# A nanobody against nickel superoxide dismutase

The target is the nickel superoxide dismutase of Desulfoluna, possibly just one domain of it. Enzymes of this family convert superoxide to oxygen and hydrogen peroxide.

Target sequence: MKRSFFGLFLAWAVLLSTPTAALAHCEIPCGIYNDEMRFEMILEHIKTIEKSMNAINDLSLADKGNTNQVVRWVSNKERHAEEIQEIATQYFLAQRVKIPKGTKGMKDYVESLKYIHQLVVFAMKAKQSTDIKHVKALQETTEAYRALYRKMTGH

Starting nanobody (VHH): QVQLVESGGSLVQPGGSLRLSCAASGRTDDINTMGWFRQAPGKEREFVAAINVNSDKTNYADSAKGRFTLSRDNTKNTVYLQMNSLKPDDTAVYYCAARVNIDGGLRLEDYDYWGQGTQVTVSS

Co-folded model of the target and the binder:
Amino acid sequence: MKRSFFGLFLAWAVLLSTPTAALAHCEIPCGIYNDEMRFEMILEHIKTIEKSMNAINDLSLADKGNTNQVVRWVSNKERHAEEIQEIATQYFLAQRVKIPKGTKGMKDYVESLKYIHQLVVFAMKAKQSTDIKHVKALQETTEAYRALYRKMTGH
Amino acid sequence: QVQLVESGGSLVQPGGSLRLSCAASGRTDDINTMGWFRQAPGKEREFVAAINVNSDKTNYADSAKGRFTLSRDNTKNTVYLQMNSLKPDDTAVYYCAARVNIDGGLRLEDYDYWGQGTQVTVSS
Repeated sequence: MKRSFFGLFLAWAVLLSTPTAALAHCEIPCGIYNDEMRFEMILEHIKTIEKSMNAINDLSLADKGNTNQVVRWVSNKERHAEEIQEIATQYFLAQRVKIPKGTKGMKDYVESLKYIHQLVVFAMKAKQSTDIKHVKALQETTEAYRALYRKMTGH
Repeated sequence: QVQLVESGGSLVQPGGSLRLSCAASGRTDDINTMGWFRQAPGKEREFVAAINVNSDKTNYADSAKGRFTLSRDNTKNTVYLQMNSLKPDDTAVYYCAARVNIDGGLRLEDYDYWGQGTQVTVSS
């Protein structure tokens, strides 16, 4: 039976190609550990922003200017602030915040949108300034959203 | 674009104290660093102290360390130089200065805006 043998080869080839491609494109973290990893990544970016701000502010009081070193720290600060915005929007806003079907969960949904927007705005302010108050704002907003997120997901 | 107005210069006895103020107006959001310089008769203008407005960190000239304290009130865009244990050698015109550039420097040429100066005289 030539058709049965040929069908087994085609099914086997499809099985090998599709599962491998699906596994290679499984980009969405599943479960609570991936969510917590994103919060830890945000906190690490905030630490790097703070270090960059401190370095820039210290260099501003040195006996002579060092334009190259200041530019390197500014670039580093802005890159890490952009990573926070990316996590807030592409991971949490786009993939983890669900639109409620009714009035249940609407308050927590709106509060989640508030914190995510605050992360984006405070990260933008951290790009535009070396004022340490923006690090404080990012830290407080991250911890507040983390606490809300744990409440919403039962952790 | 930025105006600086000093006040508080006076005649004081050796060992006395004096507080200078500098109020900034105009485009004050552009300021990175504010500081004080002084010029004694027959001498070049010299650095006294500076404060970074984003961190409130300070740098003092050796002649000021331990005797002068620079502080800021960001709600009033004002810096204060508290001068204690004044000596005759502190006699000078004191100038407030502001720098908008974030890449640093404490030299005269690093500062973009200057006040008119306020006279401090320490005399027995």

The site comprises a helical stretch of the target from N54 to L61, the loop that follows, the next helix around T67 and V70, and a separate patch at T130 to I132. The nanobody meets it mainly through CDR2 and CDR3. Numbering is sequential along each chain, without an antibody scheme.

Every structure and every statement about binding here comes from computation, not measurement. Each mutant is compared with the parent sequence, the best design up to that point. Swaps always refer to the binder.

## CDR3 and the helix at target T67

T58G/I102Q/D103N/L106H is predicted to be strongly deleterious and is dropped. In the parent, binder I102 rests against target V70, D103 hydrogen-bonds to target T67, and L106 lies along target L61 to D63. The mutant cannot be placed reliably. Making two hydrophobic contact residues polar is a plausible cause, though no swap is tested alone.

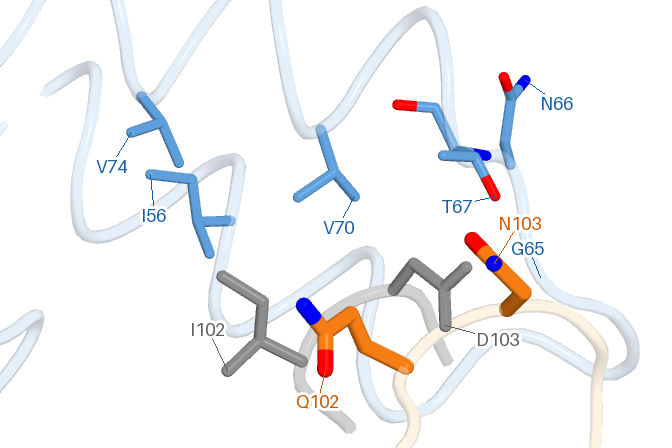
I102Q/D103N laid onto the parent's pose near target N66, T67 and V70, with old side chains gray, new ones orange and target residues blue. Each close-up shows one of several predicted models, with close polar atoms joined by dashes; the text goes by what most predictions agree on, which may be fewer bonds.

D103Y comes out ahead in the prediction and becomes the parent sequence. The aspartate's hydrogen bond to target T67 is lost, but the tyrosine lies against target T67 and V70 and makes a backbone hydrogen bond with N66. This partly nonpolar surface seems to suit a broad ring better than a small charged group.

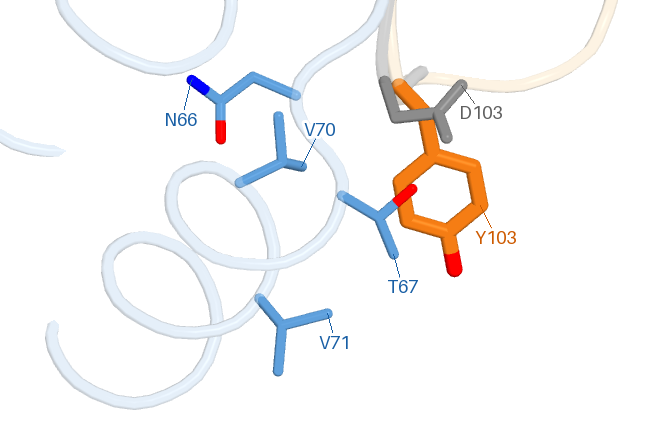
D103Y beside target N66, T67, V70 and V71.

## Around target L61

T33V/V53L/K57R/L106I is predicted to bind much worse and is not kept. Binder V33 gains contact with target L61, and R57 retains the salt bridge to target D58, but I106 only grazes the loop that leucine held. Binder I102 also leaves target V70, and Y103 loses N66 and T67. A loosened CDR3 may explain the result.

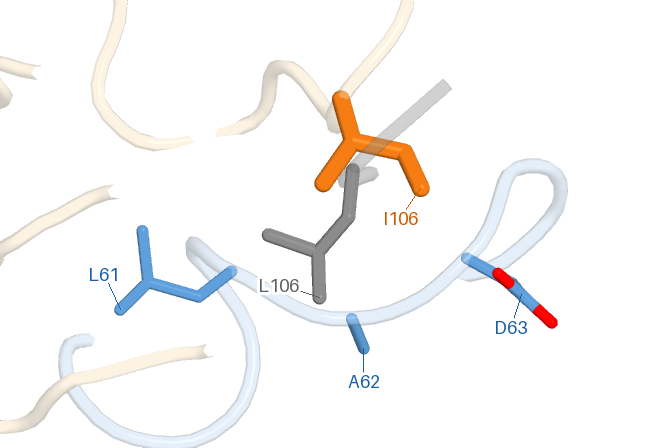
L106I beside target L61, A62 and D63.

T33V/I51L/I102R/G104N falls far behind in the prediction, so the parent stays. The nanobody adopts a different pose, with R102 brushing target Q128 where isoleucine had met V70. Binder V33 reaches target L61, while N104 has no lasting contact. Arginine may be a poor match for the hydrophobic spot at V70.

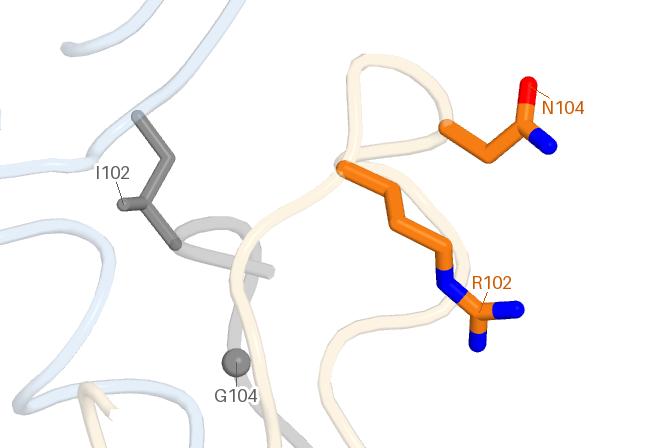
G104N/I102R, with the old binder laid onto the new pose and no target residue close enough to draw.

T58I/R99T/L106K/D110R is predicted to destabilize the complex severely and is discarded. No dependable pose emerges. Binder positions 58 and 110 are peripheral in the parent, but threonine is probably too short to copy R99's hydrogen bond to the target S60 backbone, and lysine brings a charge next to target L61.

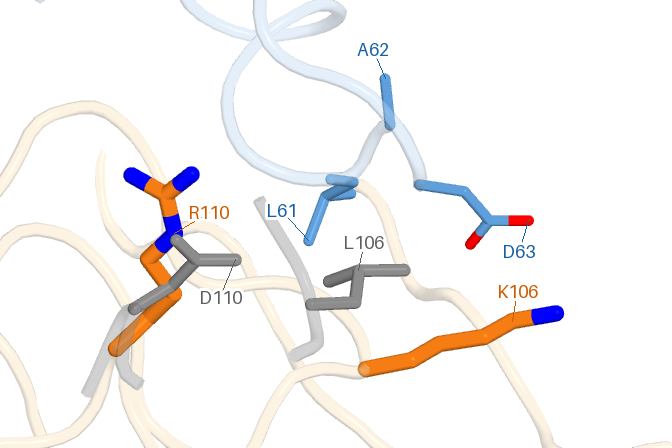
L106K/D110R near target L61, A62 and D63.

## The CDR3 tip

A50G/I102N/Y103F/R107Y is predicted to be highly deleterious and is set aside. Its placement is uncertain, so new contacts cannot be read. Phenylalanine preserves the ring at 103, which makes the loss of binder I102's hydrophobic contact with target V70 a likelier suspect. Binder A50 and R107 have little contact to lose.

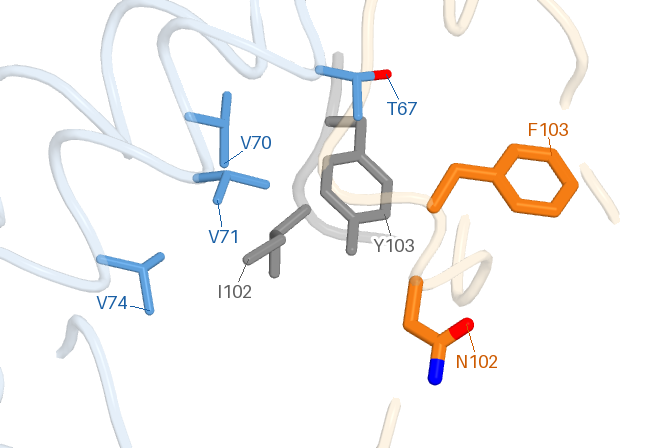
Y103F/I102N laid onto the parent's pose near target T67, V70, V71 and V74.

Y103H/G105L/R107I also comes out far behind in the prediction and is dropped, again without a credible pose. In the parent, binder G105 makes a backbone hydrogen bond with target A62, and leucine may crowd that close approach. Histidine also offers target T67 and V70 a smaller, more polar ring.

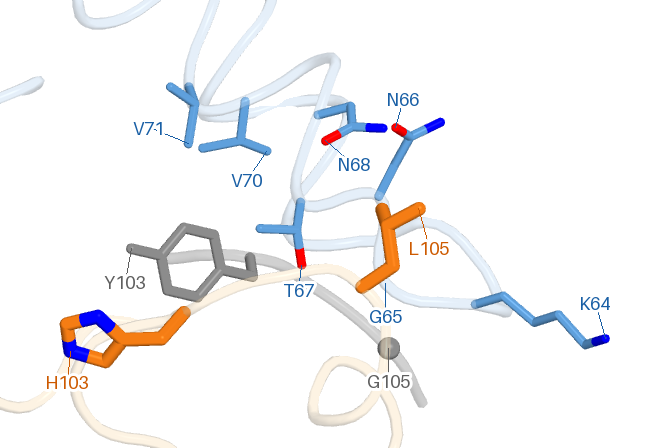
Y103H/G105L laid onto the parent's pose near target K64, G65, T67 and V70.

## CDR2 and its neighbours

I51F/N54S/D110G is predicted to bind much worse and is not adopted. The model finds no settled arrangement. Binder N54 normally hydrogen-bonds to target T130 and touches D131, which serine may not reach. Phenylalanine at 51 could also disturb the base of CDR2.

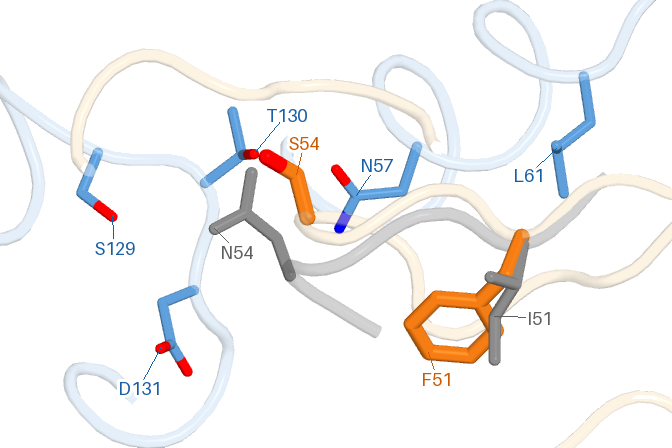
N54S/I51F laid onto the parent's pose near target N57, L61, T130 and D131.

V53L/K57R/R99K is predicted to be beneficial, and all three swaps enter the parent sequence. Binder R57 keeps the salt bridge to target D58 and adds contact with target N54. K99 preserves the hydrogen bond to the target S60 backbone, while L53 stays out of contact.

Elsewhere, binder N54 gains a backbone hydrogen bond with target I132, and R107 pairs with target D63. The backbone bond to target A62 passes from binder G105 to L106, and Y103 loses its bond to target N66. The gain may reflect this overall reseating.

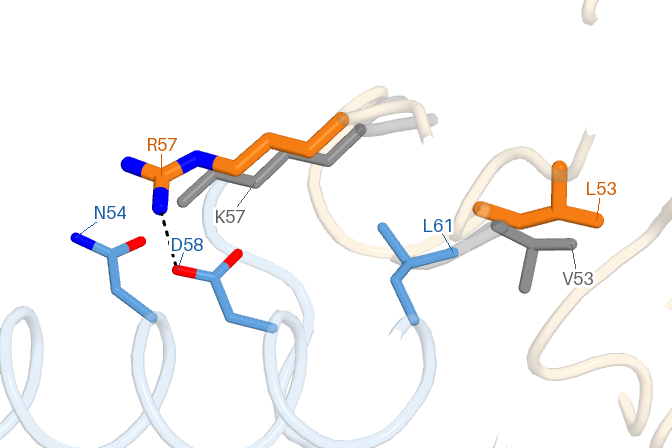
K57R/V53L near target N54, D58 and L61.

With T33V/N101S/L106I/Y111F, the complex is predicted to be more stable, and this mutant becomes the parent. Binder V33 sits against target S60 and L61, which threonine hardly reached, plausibly improving the nonpolar cover of that leucine. Binder I106 contacts target L61 and D63 and keeps the backbone bond to A62, though not the one to D63. S101 and F111 make no consistent contact.

The parent now carries every swap of the earlier T33V/V53L/K57R/L106I mutant, so their effect appears to depend on the surrounding sequence.

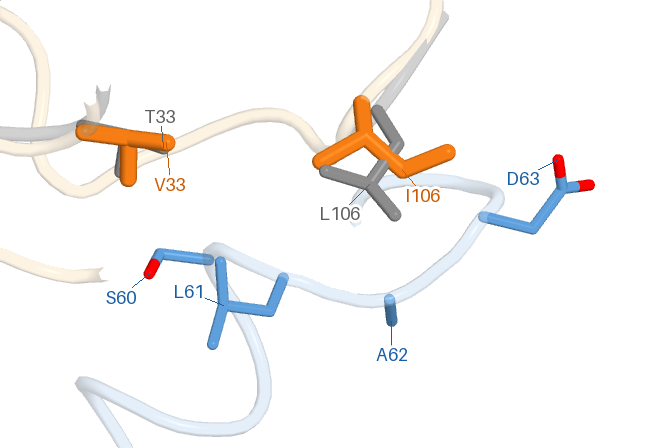
L106I/T33V beside target S60, L61, A62 and D63.

## The helix face at target N57 and D58

N52F/S55F/R57Y/G104E is predicted to be strongly deleterious and is rejected. It yields no trustworthy pose. The swaps remove binder N52's hydrogen bonds to target N57 and S60, along with R57's salt bridge to target D58. Three new rings may also crowd this largely polar face.

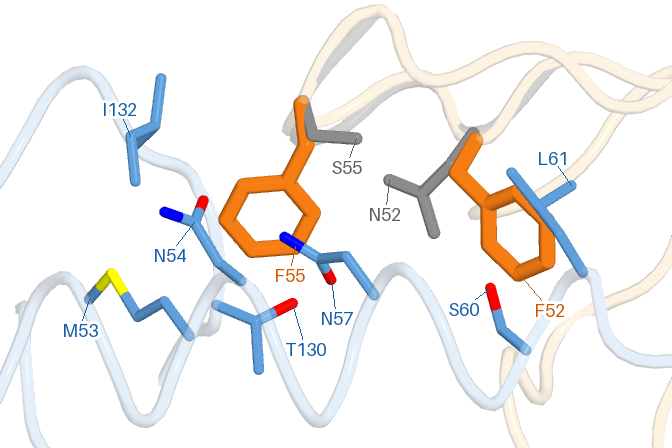
N52F/S55F laid onto the parent's pose near target N54, N57, S60 and L61.

N32I/M34I/S55Y/L108E is predicted to bind better and is carried forward. Binder S55 rested only against target N57. Tyrosine spreads across target N54, N57, D58 and L61, hydrogen-bonding to the backbone of N57 and D58 and to the D58 side chain. The other swapped residues make no lasting contact, so Y55 is the likeliest contributor, although it is not isolated. The gain comes despite binder R107 losing its salt bridge to target D63 and ending up near the like-charged K64.

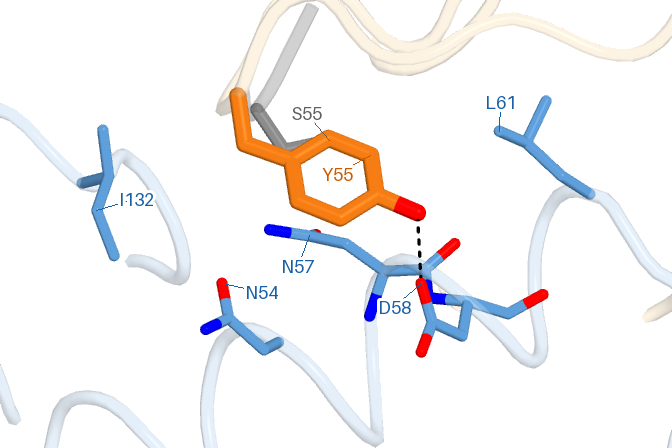
S55Y beside target N54, N57, D58 and L61.

Y55D/Y103K/R107Y comes out far behind in the prediction, leaving the parent unchanged. Binder D55 hydrogen-bonds to target N57 and touches I132, but gives up target D58 and L61. K103 no longer holds target T67 or V70. Binder Y107 settles against target D63 and K64, and R57 gains contacts, apparently too little to offset losing both tyrosines.

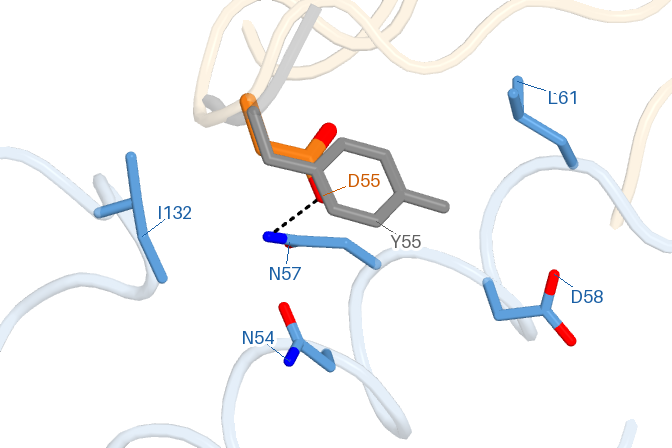
Y55D near target N54, N57, D58, L61 and I132.

## The loop at target D63 and K64

R57K/G105S/R107N is predicted to be neutral, and the parent is retained. Binder K57 loses the salt bridge to target D58. Meanwhile S105 touches target K64, and N107 hydrogen-bonds to the target D63 backbone, removing the positive charge beside K64. These effects may cancel, or each may be small.

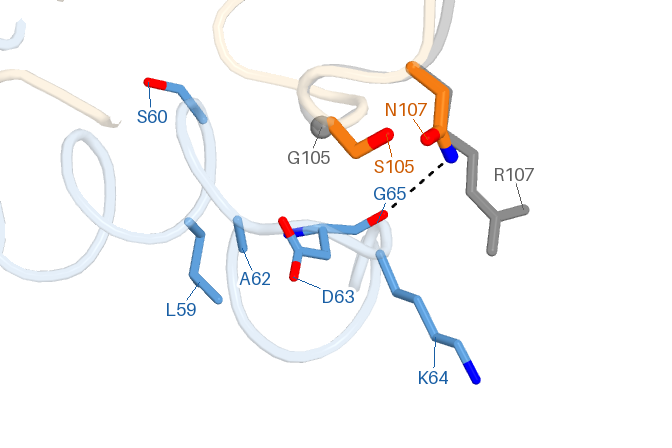
G105S/R107N near target A62, D63, K64 and G65.

## CDR2 between target S60 and T130

N52T is predicted to destabilize the complex greatly and is dropped. Threonine still touches target L61 but loses the hydrogen bonds to target N57 and S60. Binder Y55 loses its hydrogen bonds as well. Since this is a lone swap, it suggests that the asparagine amide both anchors CDR2 and positions the neighbouring tyrosine.

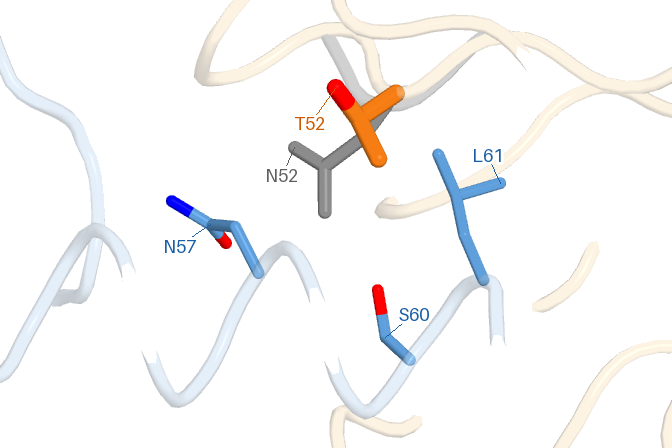
N52T beside target N57, S60 and L61.

N52V/Y55F/I106R is predicted to bind far worse and is not kept. Binder V52 and F55 still touch the helix, but their side chains cannot hydrogen-bond to it, and the ring shifts toward target M53 and I132. Binder N54 loses target T130, and N59 loses its bond to the target L61 backbone. A new salt bridge from binder R106 to target D63 seemingly cannot compensate.

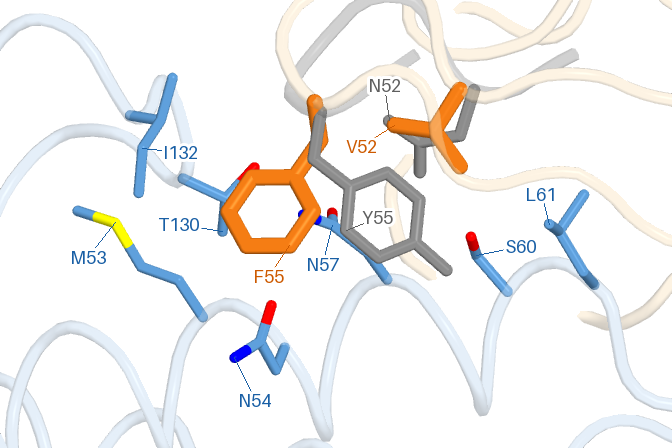
Y55F/N52V near target M53, N57, S60, L61 and I132.

A50D/N54L/G104L/R107Y is predicted to be severely deleterious and is discarded. No reliable complex forms in the model. Leucine cannot reproduce binder N54's side-chain hydrogen bonding at target T130. D50 would put a charge near target L61, and L104 would add bulk near target S60 and G65. Any of these could contribute.

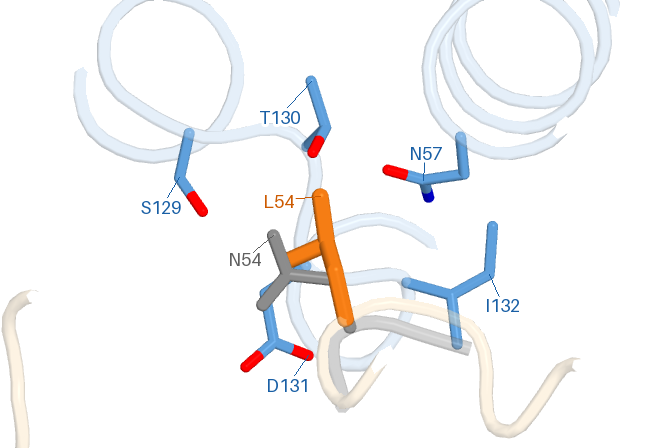
N54L laid onto the parent's pose near target T130, D131 and I132.

## The whole interface

The best design combines D103Y, V53L/K57R/R99K, T33V/N101S/L106I/Y111F and N32I/M34I/S55Y/L108E. It is predicted to bind far better than the starting nanobody, and its interface is modelled with confidence.

Final sequence: QVQLVESGGSLVQPGGSLRLSCAASGRTDDIIVIGWFRQAPGKEREFVAAINLNYDRTNYADSAKGRFTLSRDNTKNTVYLQMNSLKPDDTAVYYCAAKVSIYGGIREEDFDYWGQGTQVTVSS

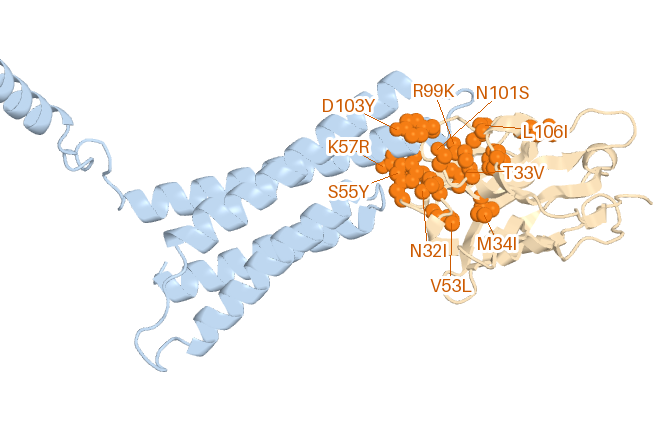
The final complex, with the target pale blue, the binder pale orange and side chains that differ from the start as orange spheres.

The predictions favor hydrogen bonding along the target's N57 to S60 helix face, combined with nonpolar cover for L61 and V70. In CDR2, that means asparagine at binder 52 for target N57 and S60, and tyrosine at 55 for both contact and hydrogen bonds. Binder N54 engages the target T130 patch, and N59 bonds to the target L61 backbone. Arginine at 57 pairs with target D58, although that bridge may be replaceable.

Around target L61, the predictions favor aliphatic residues at binder 33 and 106, with lysine or arginine at 99 reaching the target S60 backbone. Target V70 is best served by isoleucine at binder 102 and tyrosine at 103.

The clearest thing to avoid is losing the amide at binder 52. Polar or charged residues at 102 and 106, replacements for binder N54, and bulk at 104 or 105 also appear only in mutants predicted to bind much worse, but always alongside other swaps, so those cautions are less certain.